Researcher: The target is a Cyanovirin-N domain-containing protein from Chaetomiaceae.

Target sequence: MRFPFSLFVWVASIFATVAASSAFGNFSRSCTGVGLVRSFFLGATCCHPEDDGTYTESANELDLTMCIGLDQTSGRMRWEVYGKFSNYCTDCTIYTPTGKVEHLLTCSCEPLVGGRGPVRSTLNLDEGIANDWGILKCAGGIAASPRGGGD

Starting binder sequence: MLTEEEIKKMFEEKSSSVLSIAMKLLSETKDVELKKKVARVYLKYTEENGWDKGNSGKYYNHMKKILEKLEQ

Modeller: The structures here are computed, and every effect on binding is a prediction drawn from them, not a measurement.

Researcher: The first candidate swaps L to Q at position 19 of the binder. What happens?

Modeller: It is predicted to be strongly deleterious. L19, in helix 2, rests against the target's S30, C47 and P49, and its backbone hydrogen-bonds to that of target R29. With glutamine, no reliable binding arrangement emerges, perhaps because a polar amide suits this largely nonpolar patch poorly. The starting design remains the parent, on which the next candidate is built.

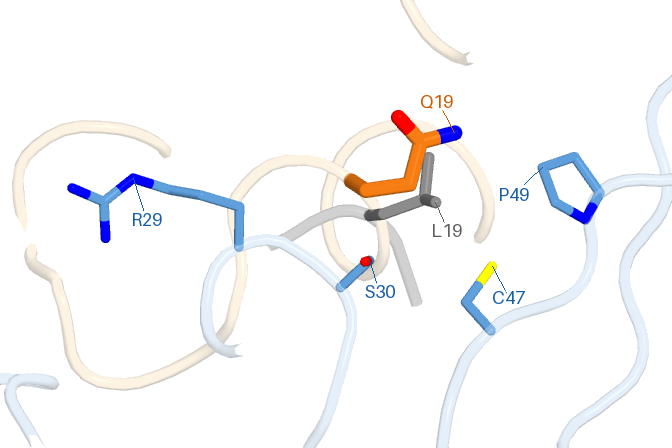
L to Q at position 19, with the old side chain gray, the new one orange, and target R29, S30, C47 and P49 blue. Here and below, any dashes link polar atoms that lie close in one sampled model; some don't hold up in repeat predictions, and the text doesn't count them.

Researcher: What about L to I at position 19, together with H to S at position 62?

Modeller: A predicted loss, so neither is kept. H62, in helix 4, lies against target P49, E50, D51 and W133 and hydrogen-bonds to the E50 backbone. Serine may be too short for that, and isoleucine branches differently from leucine. The candidate's placement is uncertain, and the two effects cannot be separated.

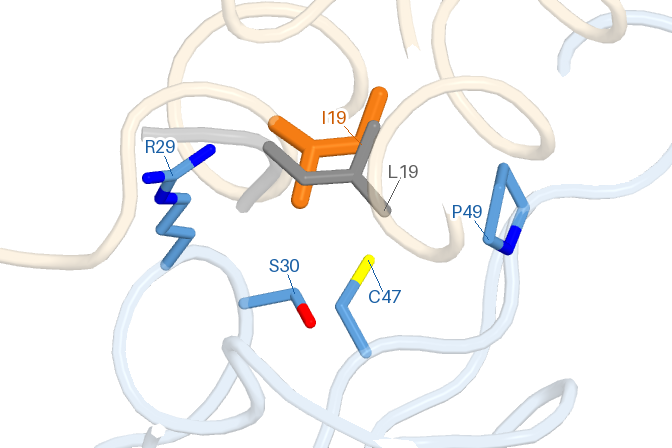
L to I at position 19, with target R29, S30, C47 and P49.

Researcher: And S to T at position 20?

Modeller: That is predicted to be beneficial, and it becomes the parent. S20 hydrogen-bonds to target E57, whereas threonine only grazes E57 and the nearby S30, T32, C47 and Y55. Its added methyl may fill a little space, but the contacts do not clearly explain the gain.

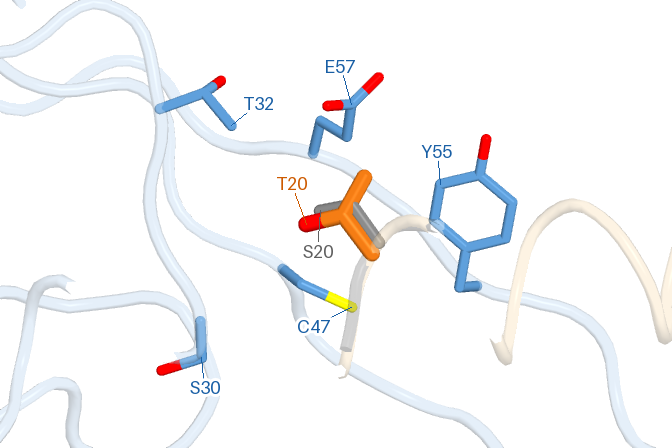
S to T at position 20, among target S30, T32, C47, Y55 and E57.

Researcher: How does Y to M at position 59 fare?

Modeller: It brings a large predicted loss and is dropped. Y59, in helix 4, contacts target P49 and W133 and hydrogen-bonds to the backbone of N131 and W133. Methionine keeps the nonpolar contacts but loses those bonds. The binder's K58 also loses its bond to N131 and its contact with W133, so the tyrosine may help position its neighbor.

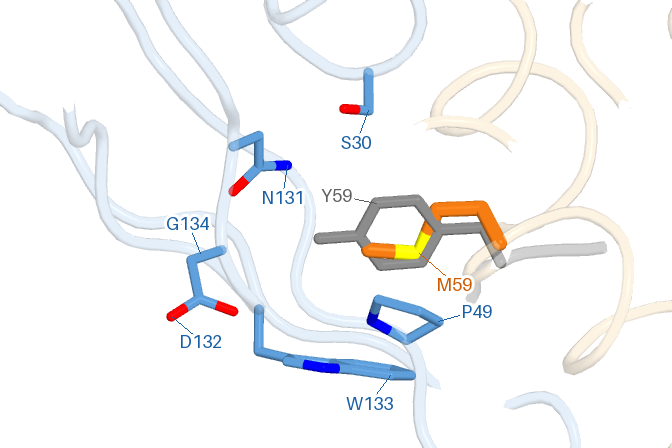
Y to M at position 59, near target P49, N131 and W133.

Researcher: What does S to F at position 17 do?

Modeller: The swap is predicted to be highly deleterious, and the parent stands. S17 sits in a loop against target R29, S30 and C31. With phenylalanine the binder has no dependable placement, possibly because the ring cannot fit so close to the target.

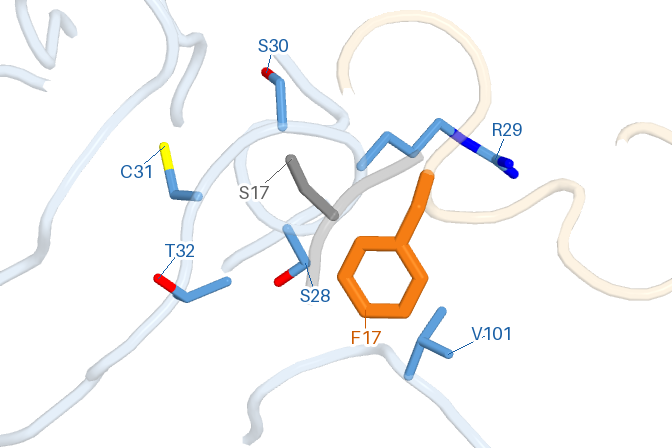
S to F at position 17, beside target R29, S30 and C31.

Researcher: Suppose we combine S to Y at position 16 with K to Y at position 24.

Modeller: The pair gives a predicted gain, and both are carried forward. In the loop, Y16 lies against target T32, which serine only brushes. In helix 2, Y24 meets target Y55 as lysine does, now with an aromatic ring. Elsewhere, binder S17 gains a backbone hydrogen bond to T32, and binder Y59 gains contact with target S30 and a further bond to N131. Broader side chains may seat the binder better, though neither swap can be credited alone.

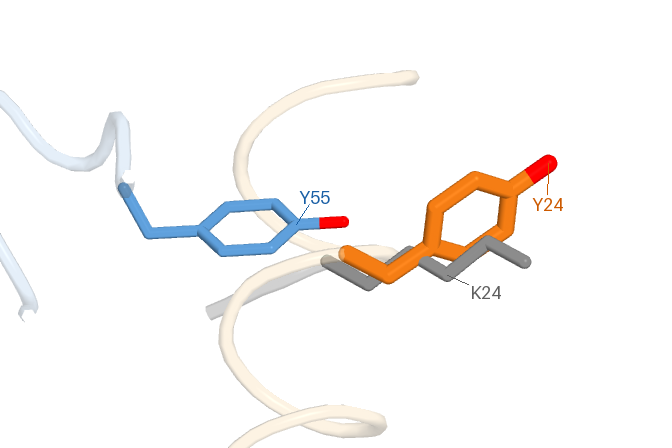
K to Y at position 24, next to target Y55.

Researcher: What about L to I at position 26?

Modeller: It is predicted to be neutral, so leucine stays. Isoleucine at this helix 2 site sits against target G53, which leucine hardly reaches, but that contact seems to add little.

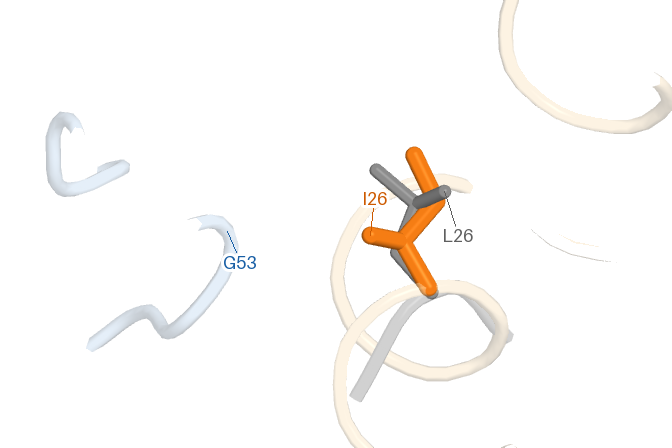
L to I at position 26, with target G53.

Researcher: And K to F at position 69?

Modeller: A large predicted loss, and it is not kept. K69, in helix 4, only skims target D51, yet the candidate has no trustworthy bound arrangement. Losing a positive charge near an acidic loop, or exposing an oily ring, could matter. So faint a contact does not explain the size of the effect.

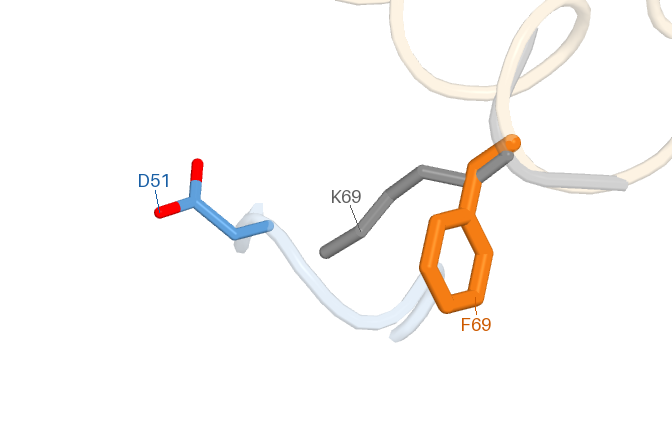
K to F at position 69, overlaid on the parent's pose near target D51.

Researcher: How about L to N at position 26 with H to S at position 62?

Modeller: Together they are predicted to be strongly deleterious, leaving the parent unchanged. L26 is only in light contact with target G53, while H62 meets target P49, D51 and W133 and bonds to the E50 backbone. The candidate cannot be placed reliably. Both candidates with serine at 62 lose ground, which hints that histidine matters, but asparagine is a poor helix former and could also unsettle helix 2.

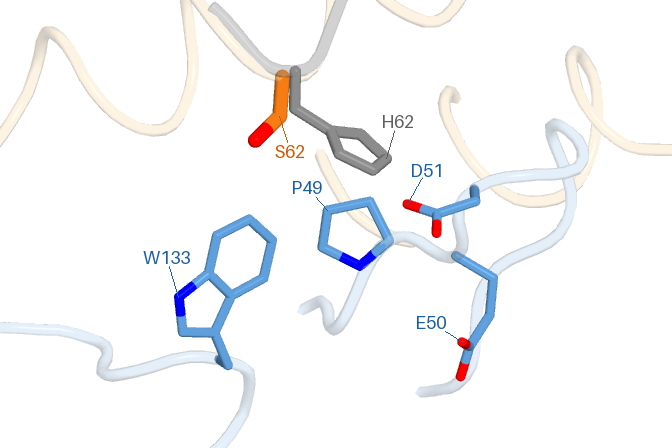
H to S at position 62, overlaid on the parent's pose with target P49, E50, D51 and W133.

Researcher: What comes of W to Y at position 51?

Modeller: The predicted loss is large, so tryptophan stays. From its loop, W51 spans target R29 and V101. Tyrosine retains only R29, and the binder's S56 loses a hydrogen bond to that arginine. The smaller ring apparently cannot cover the same surface.

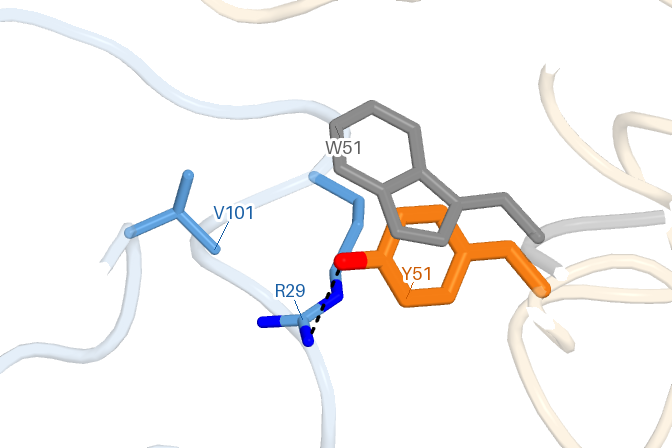
W to Y at position 51, with target R29 and V101.

Researcher: And L to S at position 19?

Modeller: That is predicted to be severely deleterious and is discarded. Leucine's fit against target S30, C47 and P49 gives way to an uncertain complex. With glutamine also unfavorable, the site seems to need nonpolar bulk.

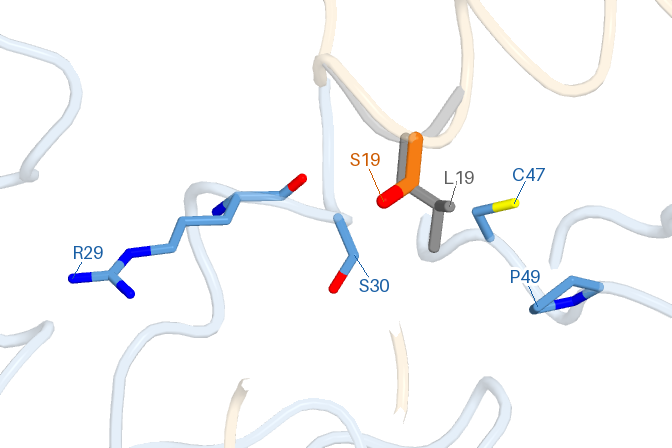
L to S at position 19, overlaid on the parent's pose by target R29, S30, C47 and P49.

Researcher: What happens with Y to H at position 59?

Modeller: Another large predicted loss, so the parent keeps tyrosine. Y59 touches target S30, P49 and W133 and hydrogen-bonds to N131 and W133, while the histidine candidate has no well-defined binding mode. Histidine can form hydrogen bonds but is shorter, and methionine has no hydroxyl, so reach and bonding probably both count.

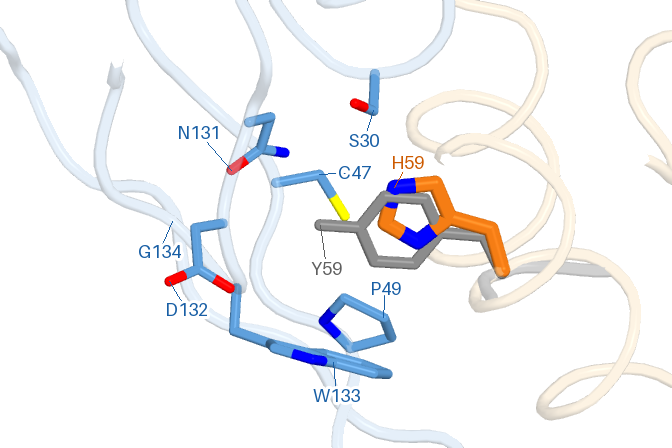
Y to H at position 59, overlaid on the parent's pose among target S30, P49, N131 and W133.

Researcher: What about T to N at position 46?

Modeller: This swap is predicted to be beneficial and joins the parent. Neither residue, in helix 3, makes lasting contact with the target. Binder Y59 even loses its additional bond to target N131, though its bonds to the target backbone remain. The contacts do not account for the gain, which might arise within the binder's own fold.

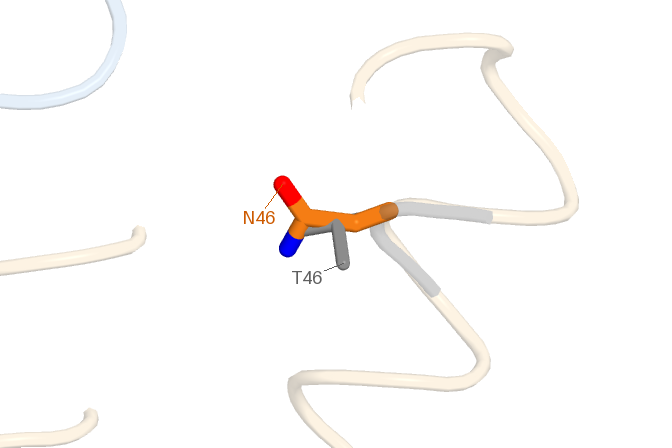
T to N at position 46, with no target residue close enough to be drawn.

Researcher: And S to A at position 15, along with L to I at position 26?

Modeller: The combination is predicted to be neutral, and neither is adopted. Loop position 15 only grazes target T32 with either side chain, suggesting that its hydroxyl contributes little. Isoleucine again makes closer contact with target G53.

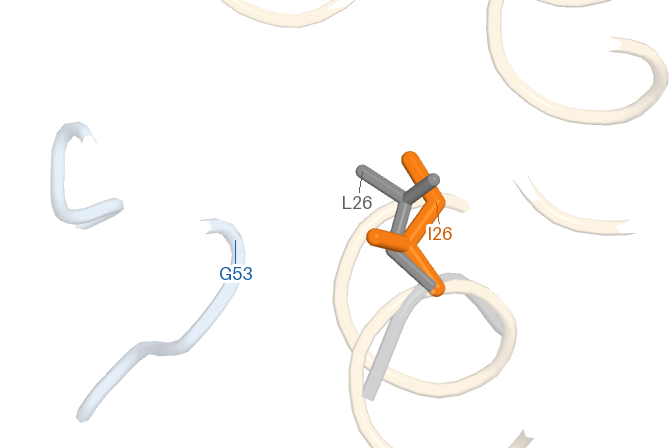
L to I at position 26 in the paired candidate, beside target G53.

Researcher: How does L to I at position 26 do alone on this parent?

Modeller: The prediction is neutral again, and leucine remains. The same firmer touch on target G53 appears, a reminder that an added contact need not improve a design.

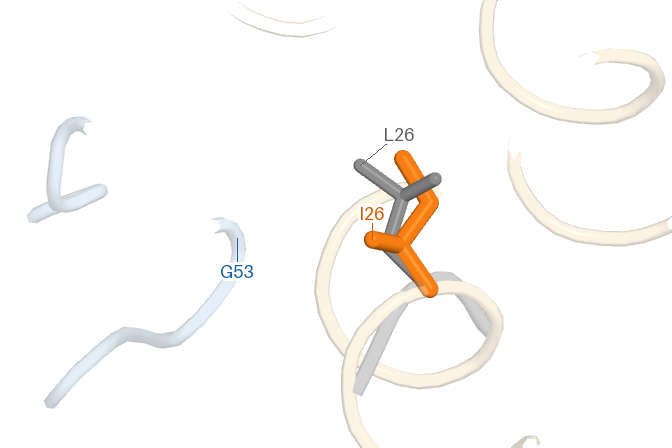
L to I at position 26, near target G53.

Researcher: What about W to F at position 51?

Modeller: It is predicted to be deleterious and is set aside. Phenylalanine keeps contact with target R29 but exchanges V101 for N26, and binder S56 gains a hydrogen bond to N26. Both smaller rings give up V101, which suggests that tryptophan's breadth matters. The new contacts may partly compensate here.

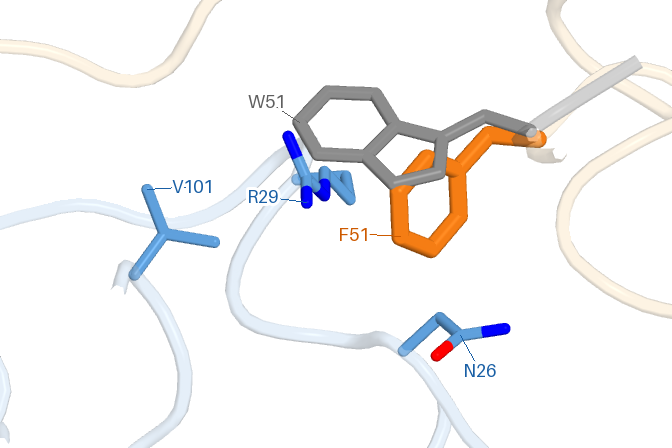
W to F at position 51, with target N26, R29 and V101.

Researcher: And Y to L at position 16, combined with S to H at position 17?

Modeller: That pair brings a large predicted loss, so the parent holds. Y16 rests on target T32, and S17 meets target S30 and C31 with a backbone hydrogen bond to T32. After the swaps, the binder's position is unclear. Histidine may crowd the site, as proposed for phenylalanine, but removing the tyrosine could also contribute.

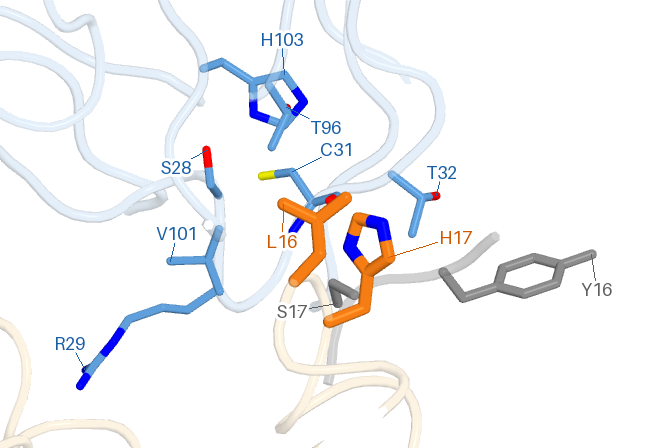
Y to L at position 16 and S to H at position 17, near target R29, C31 and T32.

Researcher: Which design is best overall?

Modeller: The current parent, with a large predicted gain over the start and a confidently modelled interface. It carries S to Y at position 16, S to T at position 20, K to Y at position 24 and T to N at position 46.

Final binder sequence: MLTEEEIKKMFEEKSYSVLTIAMYLLSETKDVELKKKVARVYLKYNEENGWDKGNSGKYYNHMKKILEKLEQ

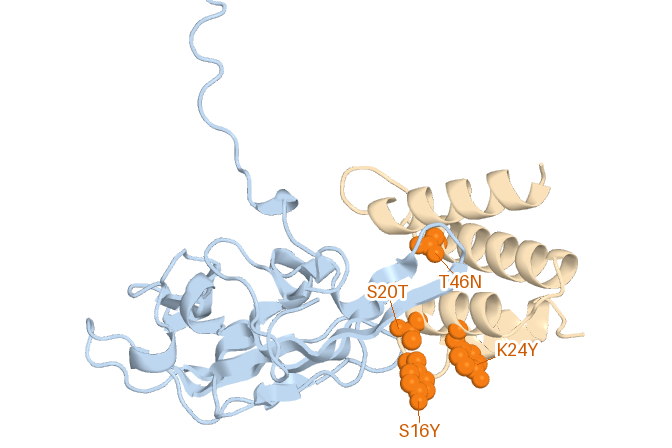
The whole final complex, with the target pale blue, the binder pale orange, and side chains that differ from the start as orange spheres.

Researcher: So what does this target want from a binder?

Modeller: The predictions favor nonpolar cover around the target's C47 and P49, with hydrogen bonds to its backbone nearby. On the binder, that means leucine at 19, tyrosine at 59 to reach target N131 and W133, and tryptophan at 51 to span target R29 and V101. They also favor a small serine at 17, threonine at 20, the tyrosines at 16 and 24 as a pair, and, for unclear reasons, asparagine at 46.

Histidine at 62 looks worth keeping, though it is only changed in combination. The binder's M23 and S27 lie against target Y55, and its K58 forms a salt bridge with target D132, but no swap tests them. The predictions argue against polar side chains at 19, bulk at 17, smaller rings at 51, methionine or histidine at 59, and phenylalanine in place of lysine at 69.